The target is TusD, a subunit of a sulfurtransferase complex, from an unclassified member of the Halieaceae. The site on it combines a largely hydrophobic helical surface, neighbouring loops and the edge of a strand near the end of the chain. The binder was a 123-residue nanobody, numbered here sequentially rather than by an antibody scheme. All structures and binding outcomes were computed with a model, not measured.

Target sequence: MKTLSLLIKNEPALTSGSVRFARATAATSTRVDCVFFFGKGVLHATGDNKQFWSSWARSTGARLVLCSASAETCGLLADDDFSVEGLGELIATGLNSHRVVSFG

Starting nanobody: QVQLQESGGGLVQAGGSLRLSCTASGRTFTLLIMGWFRQAPGKDREFVAAIDWEDGITDNAGSVKGRFTISRDNAKNTVYLQMNSLKPEDTAVYYCAAITLSREGPGEVKLYWGQGTQVTVSS

The two are predicted to dock like this:
């Protein structure tokens, strides 16, 4: 099975294409394994975007992962939908997909 | 398309220090993250340390915290691993890893590995 992971490195206003991209994959056979948020990308875990990502992840089975250092800087904590992991986890597990696409 | 070249490995007595270097080279790439993994004989490859290329935020494995320090020189596309207070357990082949962004197409991300450099810590 071909899988895809997303890297989102910037705030929602500058990476809104990631939401459109993720929404489009739900209508296809492409499986997203992980969405990793780092830098200001962790702000996707706030506001309206958080609601989208949580709902989308539950329906697709994708993991939502916040970079631990970036989450700390922005005052964000893990919850039922978003886990917090370091850069080592990104390298070790986030890149096991057939493709990785970056927004930001 | 991107090549990683490690250097700085060798034989050192327990308690000693080594500094590893890894330089990324190639055409038209942007570094996102660089880091180090290691693999001892008969064990799985394990994470050691990584650094976000743009902002310098670091992540270290628990087993090396306080002893190893990762740093970078953006101008040289080079990452360093300063290894202090070395123990025989640190004996492994150390691999450089880089996550890059290609400017071709929709921002394709690639992971590259170096060939590895041997670190041997004798008691």
């Amino acid at each position: 099975m071909k899988t895809l992971s997303l890297l989102i490195k910037n705030e929602p206003a500058l990476t809104s294409g990631s939401v459109r991209f993720a929404r489009a994959t739900a209508a296809t056979s492409t499986r997203v394994d992980c969405v990793f948020f780092f830098g200001k990308g962790v702000l996707h875990a706030t506001g309206d975007n958080k609601q989208f990502w949580s709902s989308w992840a539950r329906s697709t089975g994708a993991r939502l992962v916040l970079c631990s250092a970036s989450a700390e800087t922005c005052g964000l904590l893990a919850d039922d939908d978003f886990s917090v992991e370091g850069l080592g986890e990104l390298i070790a597990t986030g890149l096991n997909s057939h493709r990785v696409v970056s927004f930001g | 398309q991107v090549q990683l070249q490690e250097s700085g490995g060798g034989l050192v007595q327990a308690g000693g220090s080594l500094r590893l270097s890894c330089t990324a080279s190639g055409r038209t790439f942007t570094l996102l993250i660089m880091g180090w993994f290691r693999q001892a004989p008969g064990k799985d490859r394990e994470f050691v340390a990584a650094i976000d290329w743009e902002d310098g935020i670091t992540d270290n494995a628990g087993s090396v915290k306080g002893r190893f320090t990762i740093s970078r020189d953006n101008a040289k596309n080079t990452v360093y691993l300063q290894m202090n207070s070395l123990k025989p357990e640190d004996t492994a082949v150390y691999y450089c890893a880089a996550i890059t962004l290609s400017r071709e197409g929709p921002g394709e991300v690639k992971l590259y590995w170096g060939q590895g450099t041997q670190v041997t810590v004798s008691s």

In the starting model, binder residues I33, F37, I99, L111 and W113 gathered around the target's I91. In CDR2, D52 and E54 formed salt bridges with target K9, while D59 hydrogen-bonded to the backbone of target L87 and G88. In CDR3, V109 paired backbone to backbone with target V100. Each variant was built on the working design, the best found up to that point, and compared with it.

For L32I, predicted binding was essentially unchanged. The CDR1 leucine had only grazed target L7 and K9, whereas isoleucine rested against target F38, which binder D52 now reached too. Trading one hydrophobic isomer for another shifted the contacts without a net benefit, so leucine stayed.

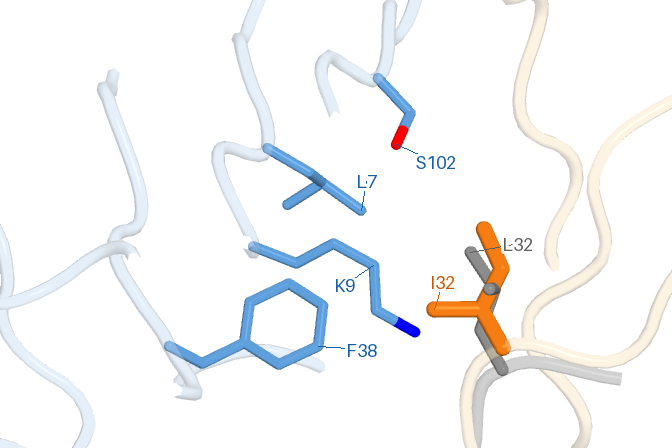
L32I near target L7, K9, F38 and S102, with the old side chain in gray, the new one in orange and target residues in blue. In every panel, a dashed line is a polar contact in that particular model; the text follows the consensus of the predictions, so the two can differ.

According to the prediction, I33V + V109H made the binder worse at holding the target, and the model could not place it confidently. I33 had leaned on target L90 and I91, and V109 on target L7, V100 and S102. Valine shortens the first side chain, while histidine puts a larger, polar ring in a mostly greasy spot. Either could have been responsible.

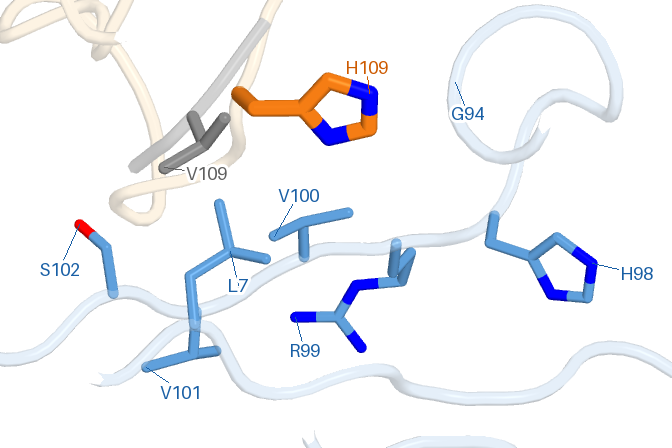
V109H with target L7, G94 and H98 through S102.

With I33E + L101V on the binder, predicted binding went down, again without a reliable pose. L101 in CDR3 had hardly met target S102, so suspicion falls more on the glutamate, which brought a charge to a position facing target L90 and I91. The pair was not separated, and neither was kept.

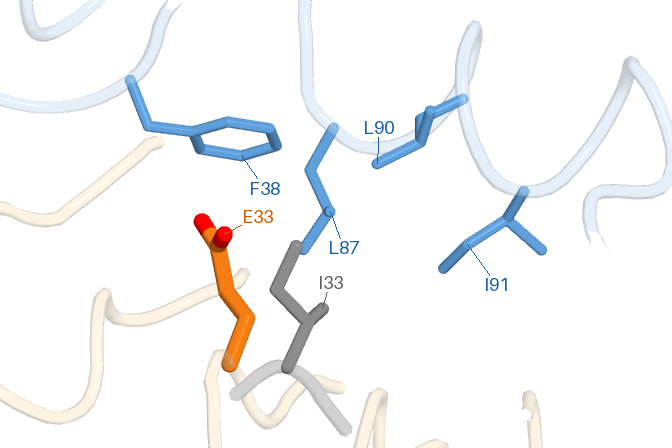
I33E with target F38, L87, L90 and I91.

By the model's reckoning, D59V was a weaker binder, with no dependable placement. The aspartate had lain against target G86 and L87 and hydrogen-bonded to the backbone of L87 and G88. A valine side chain cannot make such bonds, which probably explains the cost of this lone substitution.

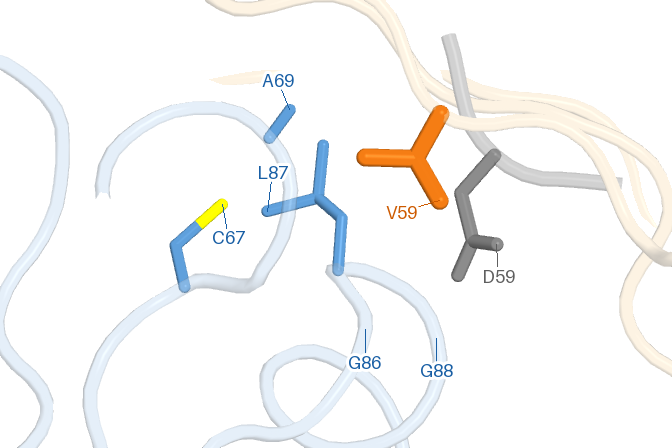
D59V with target C67, A69, G86, L87 and G88.

For D52L + E108D, the predicted outcome was a gain of affinity. Position 52 gave up its salt bridge to target K9 and nestled against target F38 and L87, natural partners for leucine. In CDR3, E108 had merely brushed target V100, but the shorter aspartate formed a salt bridge with target R99. Binder L32 and V109 also picked up target K9 and V101, respectively, while I33 lost target L90 and D59 lost target G86. Both substitutions plausibly helped, and the pair became the working design.

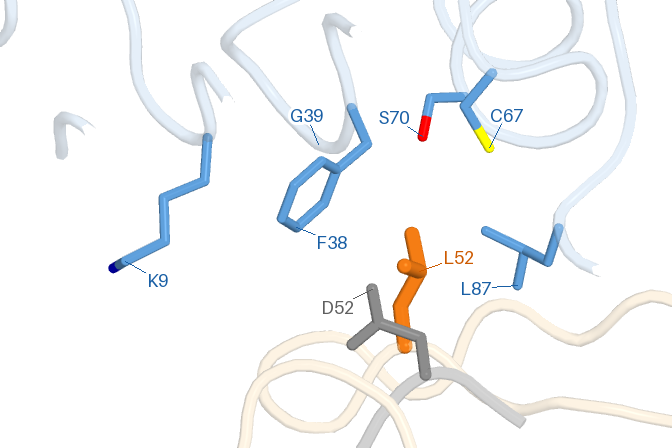
D52L with target K9, F38, G39, C67, S70 and L87.

Under L52D + G107L, predicted binding deteriorated. The restored aspartate touched target F38 but lost L87, and its original salt bridge did not return. G107 in CDR3 had shared a backbone hydrogen bond with target S102, whereas leucine only skimmed target V100. With losses at both positions, this was not a clean test of the reversal.

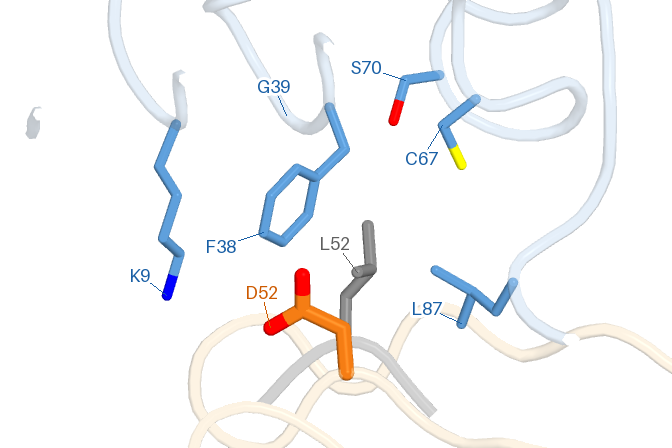
L52D with target K9, F38, G39, C67, S70 and L87.

T28G + D108V left the binder less able to hold the target, according to the prediction. Position 28 in CDR1 had no lasting target contact with either residue. At 108, valine could not keep the salt bridge and made only glancing contact with target R99 and V100. That seems the likelier cause, although glycine may also have loosened CDR1.

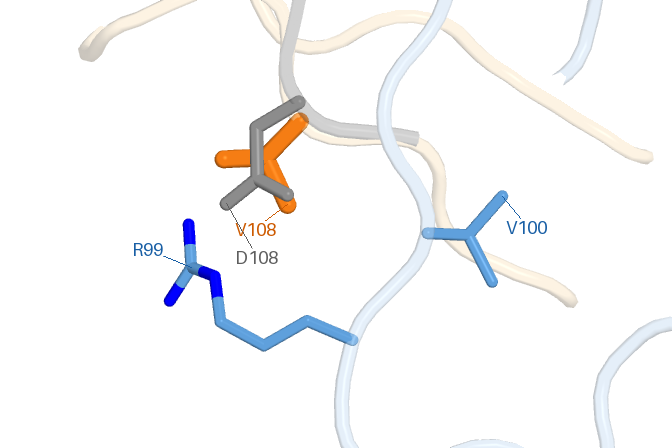
D108V with target R99 and V100.

With G107D + L111I, predicted binding stayed about level. D107 lost the backbone bond to target S102 and sat loosely along V100 to S102. I111 kept target L95 but not I91, and binder V109 slipped off target S102. The contacts do not explain why these losses cost so little. The working design stayed as it was.

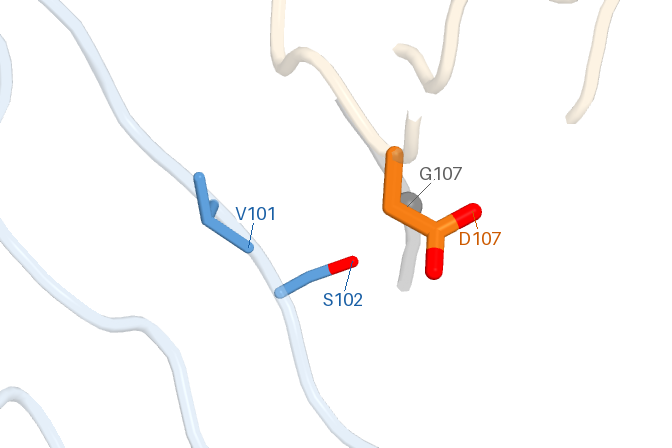
G107D with target V101 and S102.

The model judged G107L + V109P a far weaker binder and found no convincing pose. Both original residues had made backbone hydrogen bonds to the target strand, G107 with S102 and V109 with V100. Proline has no backbone NH to donate and fits poorly in strand pairing, so it may have undone an arrangement already weakened by leucine at 107.

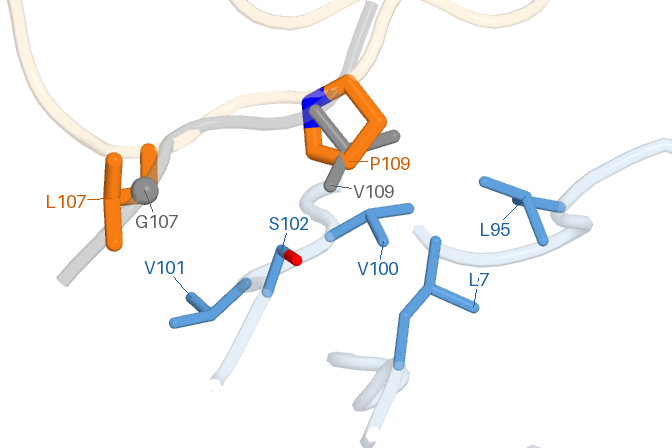
V109P and G107L with target L7, L95, V100, V101 and S102.

G107L + D108L brought a predicted loss of affinity. The backbone bond to target S102 and the salt bridge to target R99 both vanished, and each leucine merely grazed target V100. Binder V109 also lost target V101 and S102. Greasy side chains were apparently a poor exchange for specific polar bonds along this edge.

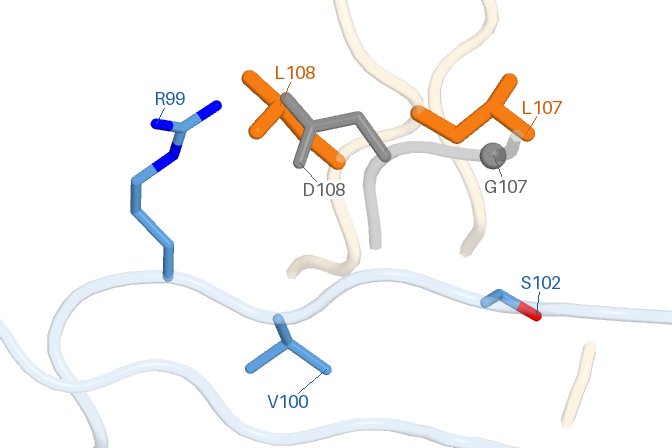
G107L and D108L with target R99, V100 and S102.

For E54D + L111E, predicted binding improved. The shorter acid at 54 preserved the salt bridge to target K9. L111 had touched target I91 and L95, while glutamate retained only I91, presumably through the carbon portion of its side chain. These contacts offer no clear reason for the gain, and neither substitution can be credited alone. Both were carried forward.

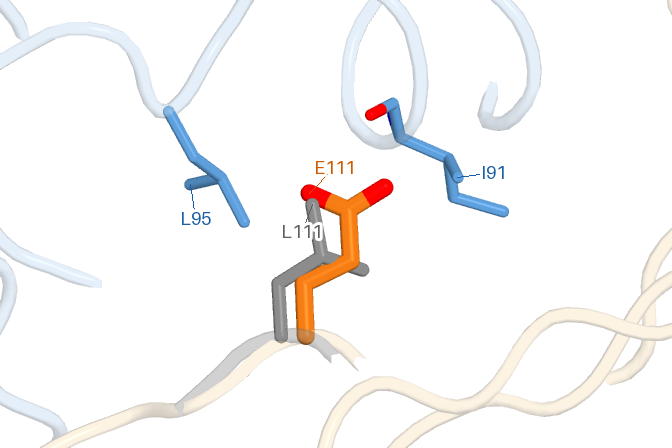
L111E with target I91 and L95.

According to the prediction, P106D made the binder better at holding the target. The CDR3 proline had scarcely reached target R99. Aspartate instead lay against target F103 and hydrogen-bonded to the backbone of G104, while binder L101 settled onto target S102. Binder I33 lost target L87 and E111 lost target I91, but the added grip at the strand's end apparently outweighed that. D106 joined the working design.

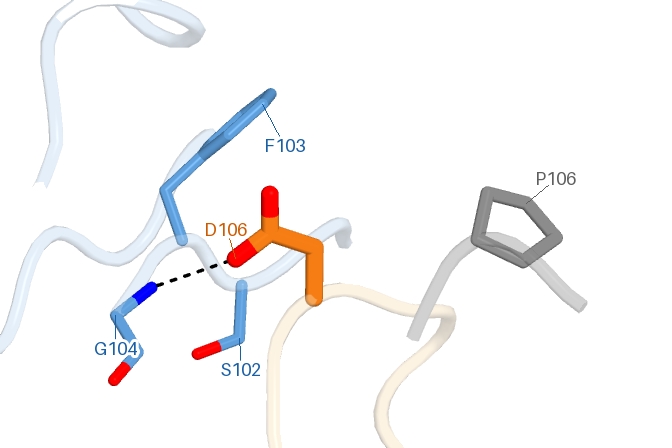
P106D with target S102, F103 and G104, the old binder laid onto the new pose.

With D54H + D59N, predicted binding fell sharply and the pose became uncertain. D54 had paired with target K9, and D59 had bonded to the backbone of target L87. Histidine cannot supply the negative charge for that salt bridge, and asparagine, though similar in shape to aspartate, is generally a weaker hydrogen-bond acceptor. Removing both CDR2 acids together may have been too much.

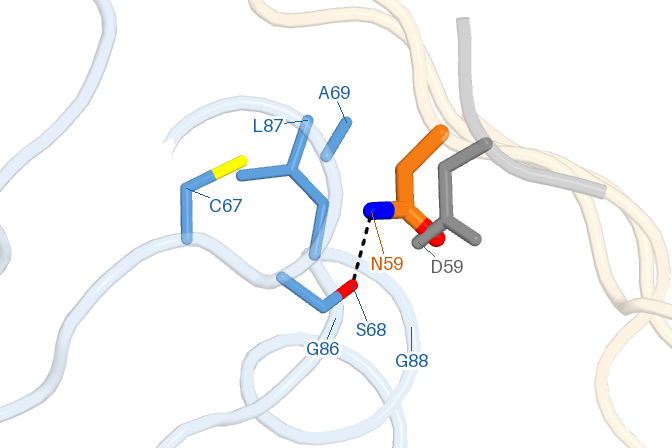
D59N with target C67, S68, A69, G86, L87 and G88.

By the model's reckoning, I51W + E111I was a much weaker binder. I51 had only brushed target L87, and tryptophan made no consistent target contact. Position 111 touched target L95 before and after. Elsewhere, binder F37 lost target G88 and A92, and L52 lost target L87, although I57 and D59 gained target S70 and G86, respectively. The bulky ring may have distorted CDR2, but losing the glutamate could also have mattered.

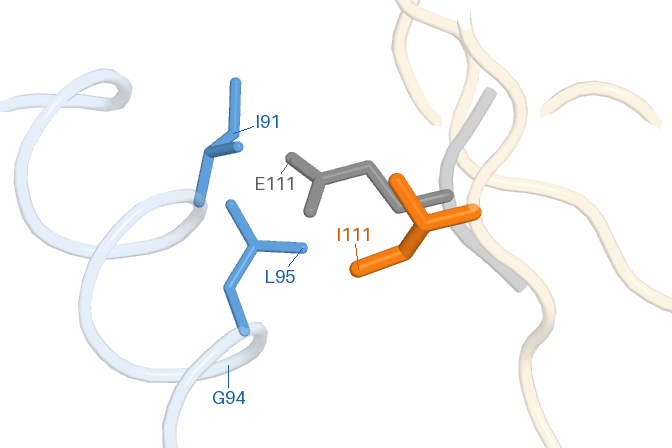
E111I with target I91, G94 and L95.

For L52F, the predicted outcome was a large loss of affinity, with no trustworthy pose. Leucine had fitted against target F38 and L87. Phenylalanine is also hydrophobic, but its ring is bigger and rigid, which suggests that this spot has a limit on size or shape.

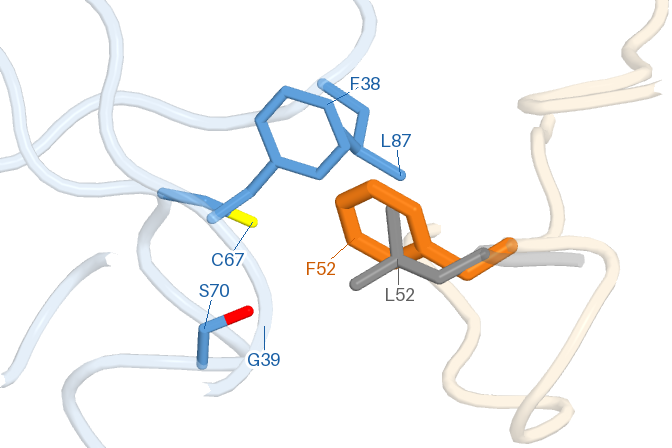
L52F with target F38, G39, C67, S70 and L87.

Under I33Y + D108Y, predicted binding deteriorated badly, and the model could not settle on a placement. I33 had been resting on target F38, where tyrosine may have been too large. The other tyrosine removed the acid that paired with target R99. Their separate effects are unknown.

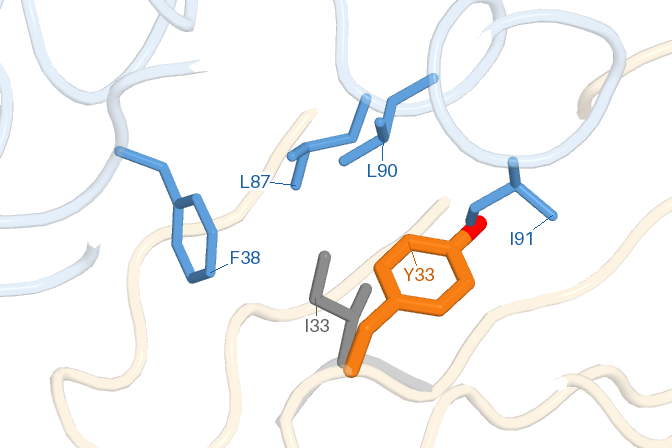
I33Y with target F38, L87, L90 and I91, the variant laid onto the earlier design's pose.

A50I + I57Y was predicted to make the binder far worse at holding the target. I50 added target G88 to alanine's contact with L87. Y57 kept target A69 and hydrogen-bonded to its backbone, but lost T73. Binder I33 and F47 gained contacts too, yet L52 and D59 both came away from target L87, and D59's backbone bond went with it. The larger side chains seem to have displaced more valuable interactions, and neither was kept.

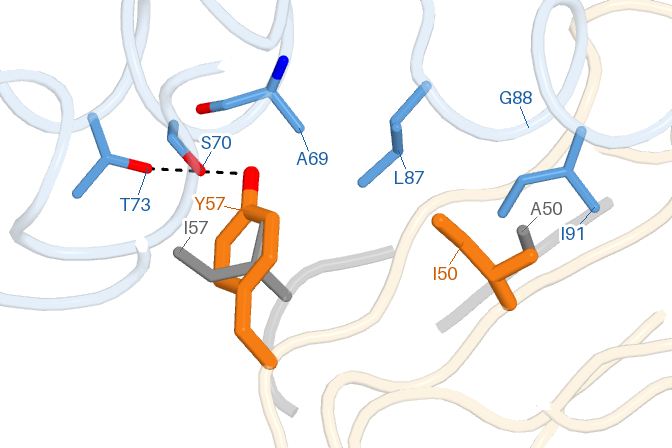
I57Y and A50I with target A69, S70, T73, L87, G88 and I91.

The best design overall therefore carried D52L + E54D + P106D + E108D + L111E. Its predicted binding was far better than that of the starting nanobody, and its interface was modelled with confidence.

Final nanobody: QVQLQESGGGLVQAGGSLRLSCTASGRTFTLLIMGWFRQAPGKDREFVAAILWDDGITDNAGSVKGRFTISRDNAKNTVYLQMNSLKPEDTAVYYCAAITLSREGDGDVKEYWGQGTQVTVSS

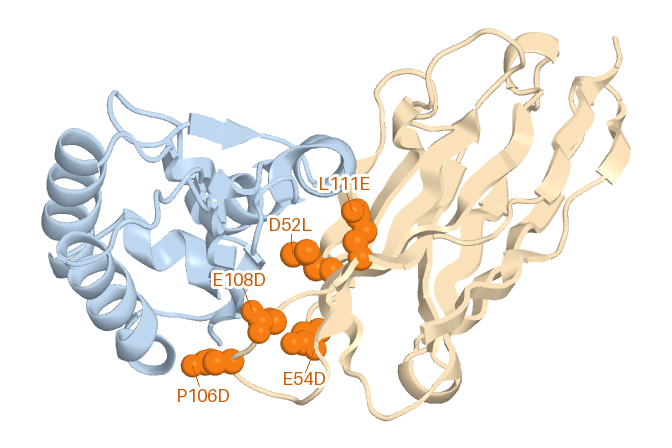
The whole final complex, with the target in pale blue, the binder in pale orange and side chains that differ from the start as orange spheres.

For this target, the predictions favor a closely fitted hydrophobic center with well-placed acids around it. Binder F37, I99 and W113 covered target I91, while I33, A50 and L52 fitted around target F38 and L87. Leucine suited position 52, and alanine and isoleucine were worth keeping at 50 and 33. Around that center, the model preferred acids at binder 54 and 108 to meet target K9 and R99, and aspartates at 59 and 106 to bond with the backbone of target L87 and G104. Binder G107 and V109 paired with the target strand at S102 and V100, although a variant with aspartate at 107 was tolerated. Glutamate at 111, beside target L95, was acceptable for reasons that remain unclear.

The predictions argue against extra bulk in CDR2 or at binder position 33, leucine at 107, proline or histidine at 109, and neutral replacements for the acids at 54, 59 and 108. Most of those warnings come from paired substitutions, with the most direct evidence coming from D59V and L52F.